# Designing a minibinder for an actinomycete bS18 acetyltransferase

The target was [ribosomal protein bS18]-alanine N-acetyltransferase from Actinomycetota.

Target sequence: MPIEDAAYPTSWSRRVFEGELDQTRSGSRHYLAALIGRRVIGYAGLWIVRDPDGDQAHVTNVVVADEHRRQGVATELMLALAREALDRGCVAWTLEVRASSEGAQALYRRFGFVPAGVRKRYYDHAEDAIVMWCHDIQTPEYRARLEELAP

Starting binder: DLEDFYEEFYEYLDENDEISEKEFDEAWKEYKEAKKKEYGEDDKDYPFNEKTYKRFRRMMRLQMAIRKHHPPQ

Modelled complex:
């Protein structure tokens, strides 16, 4: 039973909307939403992909409503995605982020992501995407990192 | 560090959209040999080993899958 008792202004309740829309031999897709009451204030997606050298995850999106930015919603969504990746046995995870989005890049660095490459003109056929990777996530050290990021 | 290999790999994908397992293995071997000359034989700081090879191989496979399913906007 989900708890409908979201307390303003200090908390929001996370409602996991599980969806394996594209379950194939190669992987599965998952989504999360952050809510205040019934109102969605953010959402995120994860693609888990099987590999003989270790399963991996791709963060497909992380979106937070403008009026709720800088309130820890993205951090909480990322924590939930990280736990899903760990629960699914992923050994690494990756994402793309706008080259101009320094705040998002800083957040991802706190989660252990480091720049690994560039997809040129990926956004709007004009702005580069920084490809970031985080490896070795099935370690006590990474679990400790996630604990430090939790409120 | 392996930053130069990462950079060349992503540049290749931007121009070619994909890389075969054979092409990847040939590039890895060529780059490994080139860097071996730079580091010298038996240098402990030499970064090309089985662990890093497997990491790049699974990264390569996922990146190709991502590019196929998430093309530029």
């Amino acid at each position: 039973m989900p708890i409908e008792d979201a307390a303003y202004p200090t908390s929001w309740s996370r409602r996991v909307f599980e969806g394996e829309l594209d379950q194939t031999r190669s992987g599965s897709r998952h989504y999360l939403a952050a809510l205040i009451g019934r109102r969605v204030i953010g959402y995120a997606g994860l693609w888990i992909v099987r590999d003989p050298d270790g399963d991996q995850a791709h963060v497909t999106n992380v979106v937070v409503a403008d009026e709720h930015r800088r309130q820890g919603v993205a951090t909480e969504l990322m924590l939930a995605l990280a736990r899903e990746a760990l629960d699914r046995g992923c050994v690494a995870w990756t994402l793309e982020v706008r080259a101009s989005s320094e705040g998002a890049q800083a957040l991802y660095r706190r989660f252990g992501f480091v720049p690994a490459g560039v997809r040129k003109r990926y956004y709007d056929h004009a702005e580069d995407a920084i490809v970031m990777w985080c490896h070795d996530i099935q370690t006590p050290e990474y679990r400790a990192r996630l604990e430090e990021l939790a409120p | 560090d392996l930053e130069d290999f990462y950079e060349e790999f992503y540049e290749y994908l931007d121009e070619n959209d994909e890389i075969s397992e054979k092409e990847f293995d040939e590039a890895w071997k060529e780059y490994k040999e080139a860097k071996k000359k730079e580091y010298g034989e038996d240098d402990k700081d030499y970064p090309f080993n089985e662990k890093t090879y497997k990491r790049f191989r699974r990264m390569m496979r996922l990146q190709m899958a991502i590019r196929k399913h998430h093309p530029p906007q």

Every structure and binding effect described here was computed, not measured.

## The binder's third helix and the target's strands

The first mutant made the binder swaps Y10M, L62V and P71I, and its predicted effect was negative. The binder's Y10 had rested against target A116, G117 and V131 and hydrogen-bonded to target W133. Methionine, with neither ring nor hydroxyl, met target R119 instead. The smaller valine at 62 still reached target V49, Q56 and W133, while position 71 had little contact to lose. The missing tyrosine was a plausible cause, though no swap was tested alone.

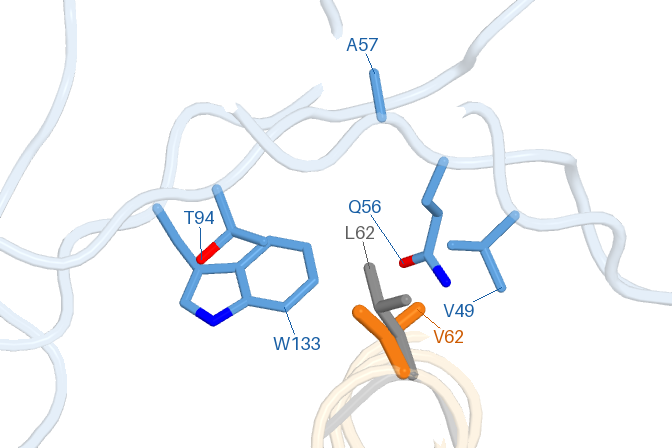
Binder swap L62V, with the old side chain in gray, the new one in orange, and target residues including V49, Q56 and W133 in blue. Only one of the repeated predictions is pictured each time, with dashes for its possible hydrogen bonds; only those that persist from model to model count as bonds in the text.

D14P, R55K and M59R together were predicted to impair binding severely. The binder's D14 had hydrogen-bonded to the backbone of target K120, its R55 had formed a salt bridge with target D136, and its M59 had covered target W133 and H135. The mutant could not be placed reliably, so its contacts were unknown. Proline may have distorted the first helix, and a charge at 59 may have suited those rings poorly.

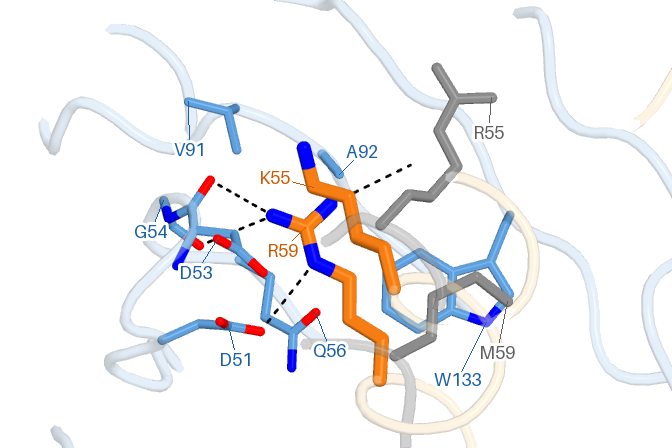
Binder swaps M59R and R55K, shown with target Q56, V91 and W133.

## The target's acidic loop

With Y6F, R58M and L62N, the binder was less likely to bind, by the model. Its R58 had lain along the target loop carrying D51, D53 and G54, touching target V91 and hydrogen-bonding to target Q56. Methionine kept part of that packing but lost the charge and the hydrogen bonding. Asparagine at 62 bonded to target Q56 but left target V49, and phenylalanine at 6 only grazed target A116. The new polar contact apparently did not repay these losses.

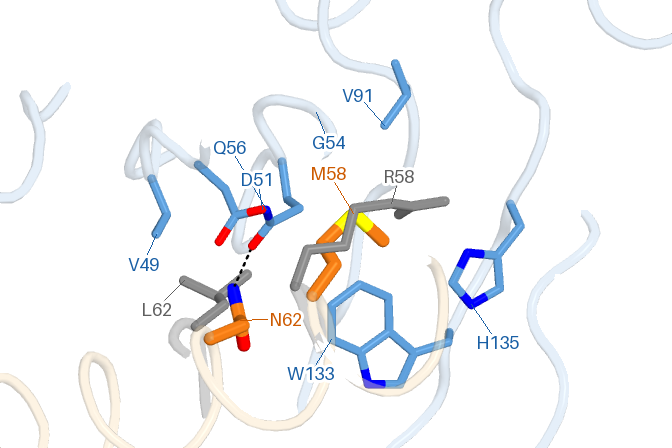
Binder swaps R58M and L62N among target V49, D51, Q56 and W133.

The predicted effect of R58N, P71V and Q73E was negative. The binder adopted a different pose, in which the short asparagine hydrogen-bonded to target D51 and D53 without reaching target Q56 or V91. In its tail, Q73 had paired backbone to backbone with target Y122 and leaned on target Y123, whereas neither E73 nor V71 held a lasting contact.

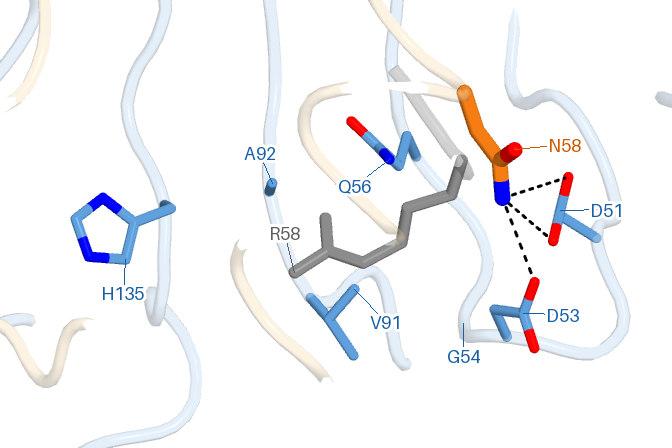
Binder swap R58N with target D51, D53, Q56 and V91.

Combining R58Q, R61E and P71I made the binder far less likely to bind, by the model. No dependable complex emerged. The binder's R61 had formed salt bridges with target D51 and D53, and its R58 had lain against the same aspartates. Removing both positive charges and adding a negative one probably turned attraction to this loop into repulsion.

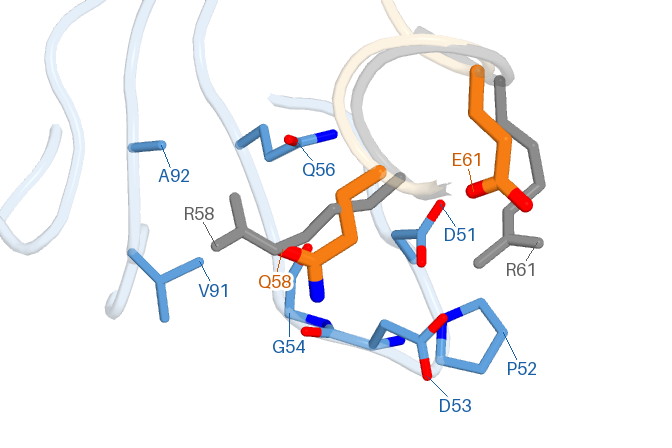
Binder swaps R58Q and R61E, laid onto the earlier design's pose beside target D51, D53 and Q56.

Y10W, R61H and L62H were predicted to impair binding. Histidine at 61 hydrogen-bonded to target D51 but did not replace the salt bridges. Tryptophan at 10 exchanged the hydrogen bond to target W133 for one to the backbone of target A116. Histidine at 62 reached further than leucine, adding packing against target H58 and T94 and hydrogen bonds to target Q56 and H58. The weaker charge pairing, or the cost of burying a polar ring, may have outweighed that wider contact.

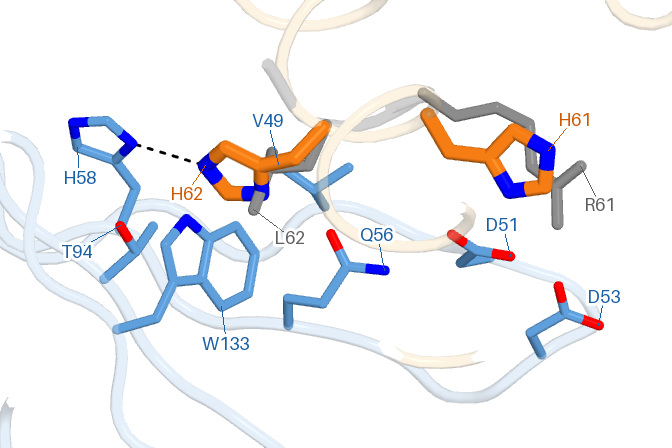
Binder swaps L62H and R61H with target D51, D53, Q56, H58 and T94.

## The binder's tail and the helices before it

For D14P, Q63P and P71F, the predicted effect was strongly negative. The binder's Q63 had only brushed target V131 and W133, and its P71 had been similarly loose against target R119 and Y122. The mutant's position on the target was uncertain. Positions 14 and 63 both lay in helices, where proline cannot donate the usual backbone hydrogen bond, so damage to the fold was a reasonable guess.

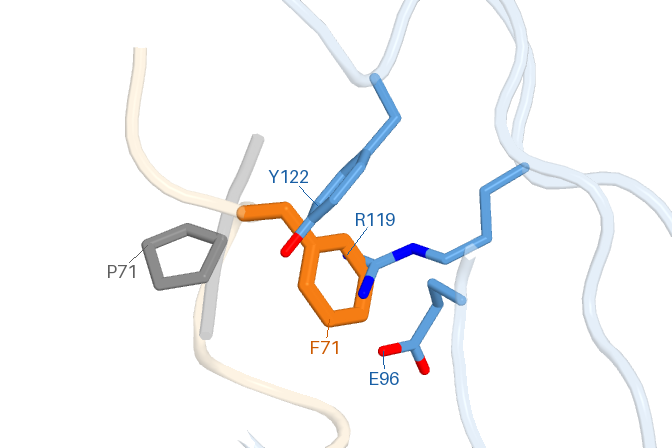
Binder swap P71F, overlaid on the earlier design's pose with target E96, R119 and Y122.

A mutant carrying Y10F, R58D and P71L was much less likely to bind, by the model. It gave no trustworthy arrangement to inspect. Phenylalanine lacked the hydroxyl that tyrosine could offer target W133, and aspartate put a negative charge where arginine had faced target D51 and D53. Every replacement at 58 had come in a mutant that fared worse, consistent with a preference for a long, positive side chain.

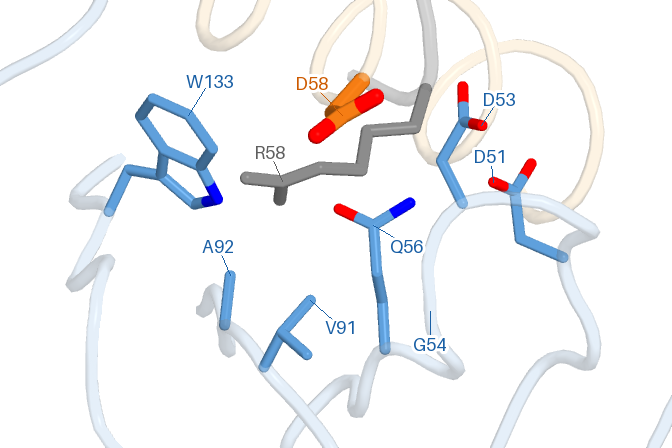
Binder swap R58D with target D51, D53, G54 and Q56.

D14A, R61W and Q73N had a negative predicted effect. Alanine at 14 touched target K120 but lost the hydrogen bond to its backbone. Tryptophan at 61 gave up the salt bridges to the acidic loop for a glancing contact with target R25, and asparagine at 73 only skimmed the target loop from Y122 to H125. Each swap removed a polar interaction, so any of them could have contributed.

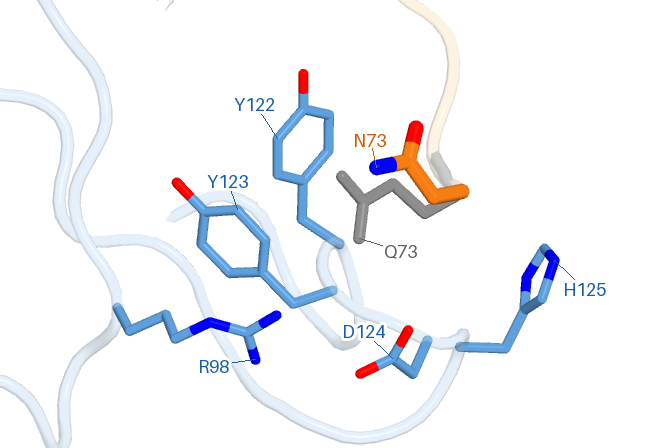
Binder swap Q73N beside target Y122, Y123, D124 and H125.

The swaps Q63R, I66W and H70Y were predicted to impair binding. Tryptophan at 66 extended isoleucine's contact with target H58 to target W47 and T60. Tyrosine at 70 gained a hydrogen bond to target R29, but the position lost its packing against target H58 and its backbone bonds to target R119 and Y122. Arginine at 63 sat close to the like charge of target R119. Repulsion there, or crowding between the new rings, might explain the result.

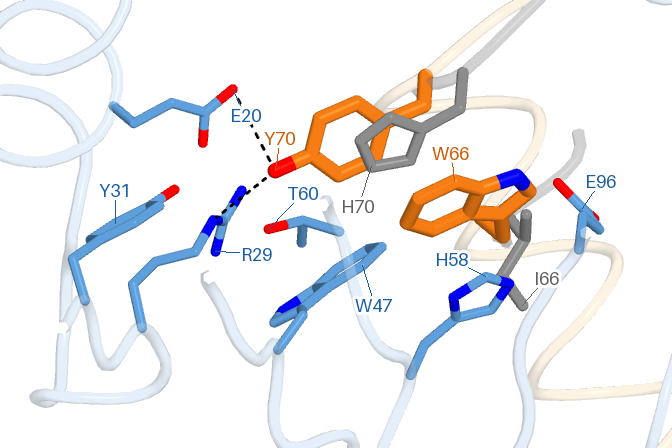
Binder swaps H70Y and I66W with target R29, W47, H58 and T60.

R55H, R61W and Q73I left the binder far less likely to bind, by the model. No clear binding pose was found. The replaced arginines had paired with target D136 and with target D51 and D53, so losing charge pairing at both acidic sites was a likely cause. The tail's hold on target Y122 and Y123 may also have suffered.

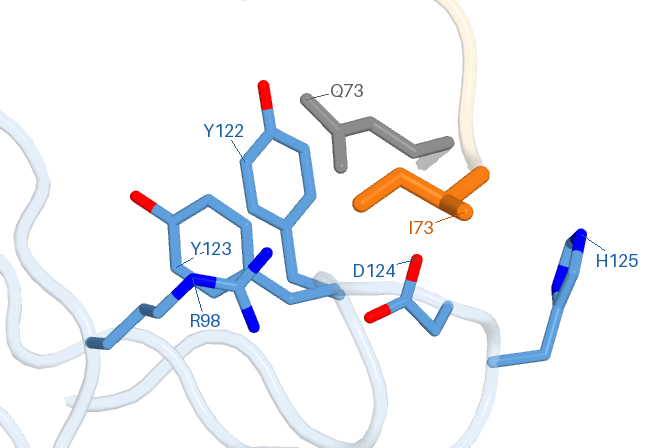
Binder swap Q73I, placed on the earlier design's pose near target Y122, Y123 and H125.

## The rim and centre of the interface

E7A, F24A and K54R had a positive predicted effect, and this mutant replaced the starting binder as the best design so far. The contacts did not explain why. Positions 7 and 24 had made no stable contact with the target, and afterwards the alanine at 7 only grazed target A116. Arginine at 54 touched target D53 less than lysine had. The binder even lost the side-chain hydrogen bond from its R58 to target Q56 and the backbone bond from its H70 to target Y122. All three swaps were carried forward.

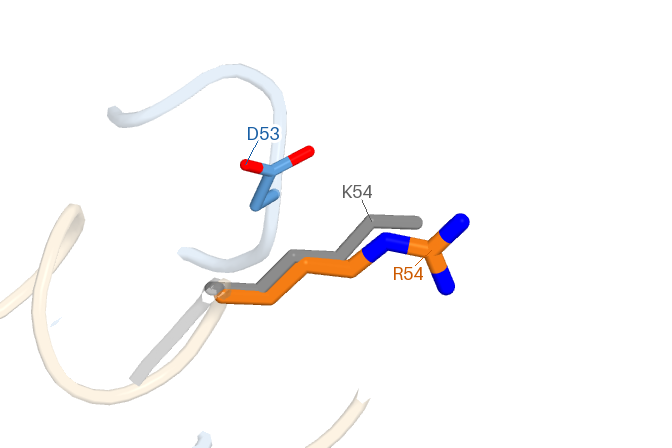
Binder swap K54R with target D53.

On that background, D14S, R55T and L62D were predicted to impair binding greatly. The mutant had no reliable placement. The binder's L62 had nestled among target V49, Q56 and W133, where an aspartate would probably pay heavily for shedding its water. Threonine at 55 also removed the charge that had paired with target D136, and serine at 14 may have been too short to reach the backbone of target K120.

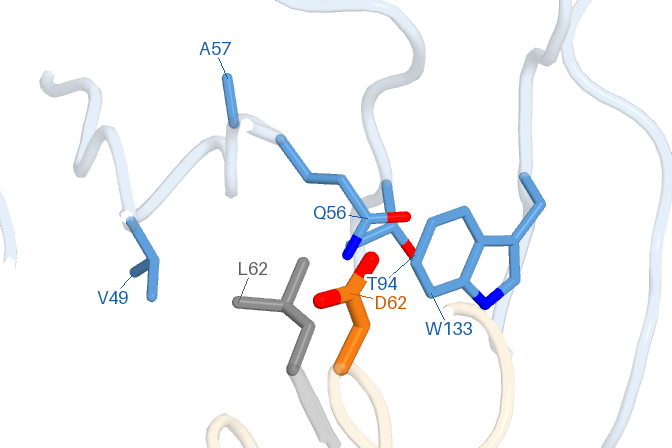
Binder swap L62D, laid onto the earlier design's pose among target V49, Q56, T94 and W133.

The predicted effect of Y10V, D14N and A65L was strongly negative. The binder shifted, and valine at 10 only brushed target S26, having left the tyrosine's site at target A116, G117, V131 and W133. Asparagine at 14 lost touch with target R119 and K120, as did leucine at 65 with target W47. The first helix may have lost its anchor, or leucine may have been too large for alanine's place.

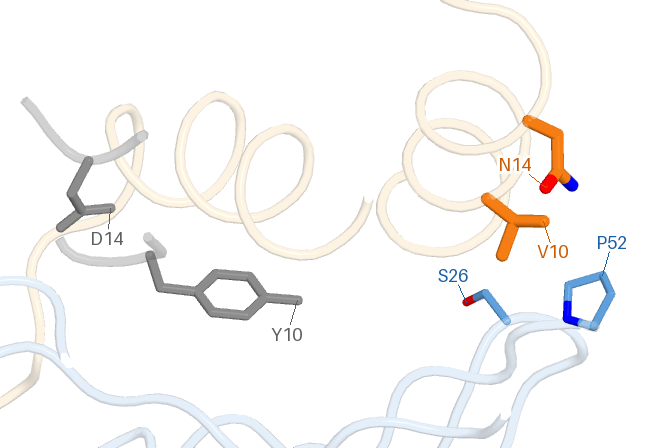
Binder swaps Y10V and D14N with target S26 and P52, the old binder laid onto the new pose.

With Y31H, L62M and H70Y, the binder was more likely to bind, by the model, and all three swaps joined the best design so far. Methionine at 62 kept leucine's contacts with target V49, Q56 and W133 and added target A57, H58 and T94. It reached much as histidine had, but with a flexible, nonpolar chain that plausibly suited the site better.

The binder's H70 had been only loosely engaged in the preceding best design. Tyrosine there settled against target W47, H58 and T60, hydrogen-bonded to target R29, and bonded through its backbone to target R119. Binder position 31 made no lasting target contact either way. The credit could not be divided among the swaps, and H70Y had also appeared in a mutant that fared worse, so it did not guarantee a gain.

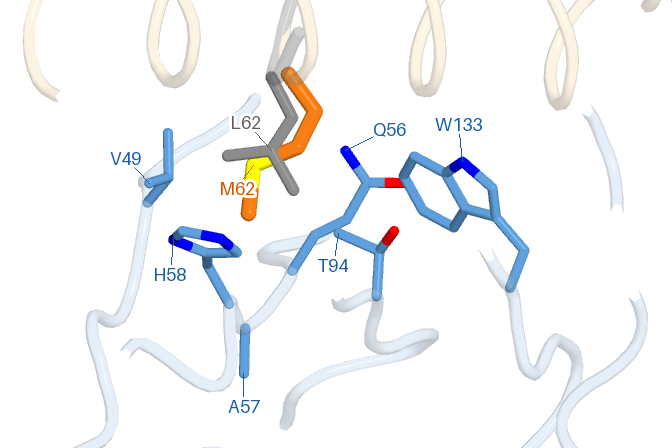
Binder swap L62M among target V49, Q56, A57, H58, T94 and W133.

## The target surfaces around G117 and W47

Y10V, D25H and I66L were predicted to impair binding relative to this updated design. Valine at 10 retained only target G117, losing target A116 and V131 and the hydrogen bond to target W133. Leucine at 66 added target W47 to the existing contact with target H58, and position 25 stayed off the interface. Elsewhere, the binder's K51 lost its salt bridge to target D136. The small valine seemed a poor substitute for tyrosine, although the other swaps could have contributed.

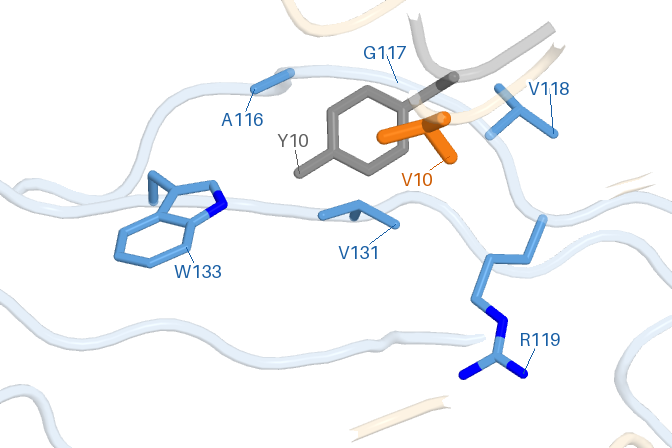
Binder swap Y10V with target A116, G117, V131 and W133.

D25H, P47A and I66L also had a negative predicted effect. Binder positions 25 and 47 had no stable target contact before or after, and leucine at 66 again touched target W47 and H58. The binder's D14 gained a salt bridge to target R119, but its tail lost the backbone hydrogen bonds from Y70 to target R119 and from Q73 to target Y122. With the tyrosine at 10 intact this time, some suspicion fell on the shared swaps D25H and I66L, though neither was isolated.

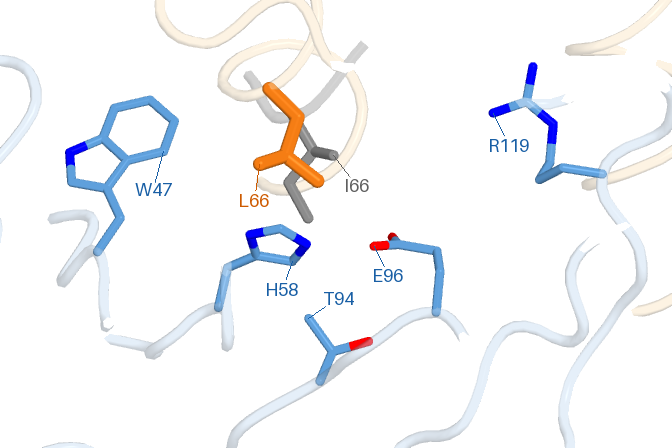
Binder swap I66L with target W47, H58 and R119.

## The whole interface

The best design overall carried E7A, F24A, Y31H, K54R, L62M and H70Y. It was far more likely to bind than the starting binder, by the model, and its interface was predicted with confidence.

Final binder: DLEDFYAEFYEYLDENDEISEKEADEAWKEHKEAKKKEYGEDDKDYPFNEKTYRRFRRMMRMQMAIRKHYPPQ

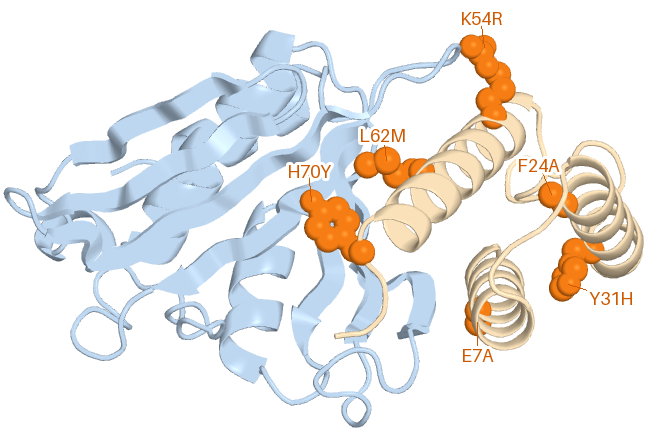
The final complex, with the target in pale blue, the binder in pale orange, and side chains that differ from the start as orange spheres.

Because the swaps came in groups, the preferences at single positions remained inferences. The predictions favored a third helix with positive side chains facing the target's acids: binder R58 and R61 at target D51 and D53, and binder K51 and R55 at target D136. Against the target's strands they favored nonpolar side chains, with binder M59 on target W133 and H135, the flexible binder M62 reaching target V49, H58 and T94, and binder A65 and I66 on target W47 and H58.

On the first helix, they favored a ring with a hydroxyl, Y10, bonded to target W133, and a hydrogen-bond acceptor, D14, at the backbone of target K120. In the tail, the favored design had an aromatic Y70 lying against target W47 and bonding to target R29, while its P72 and Q73 held target Y122.

The predictions went against mutants that put acids at binder positions 58, 61 or 62, prolines in the helices, or another positive charge beside target R119, and against those that replaced binder Y10, D14, R55, R58, R61 or Q73. Extra contacts alone did not ensure better predicted binding, and the designs that advanced kept all of those residues.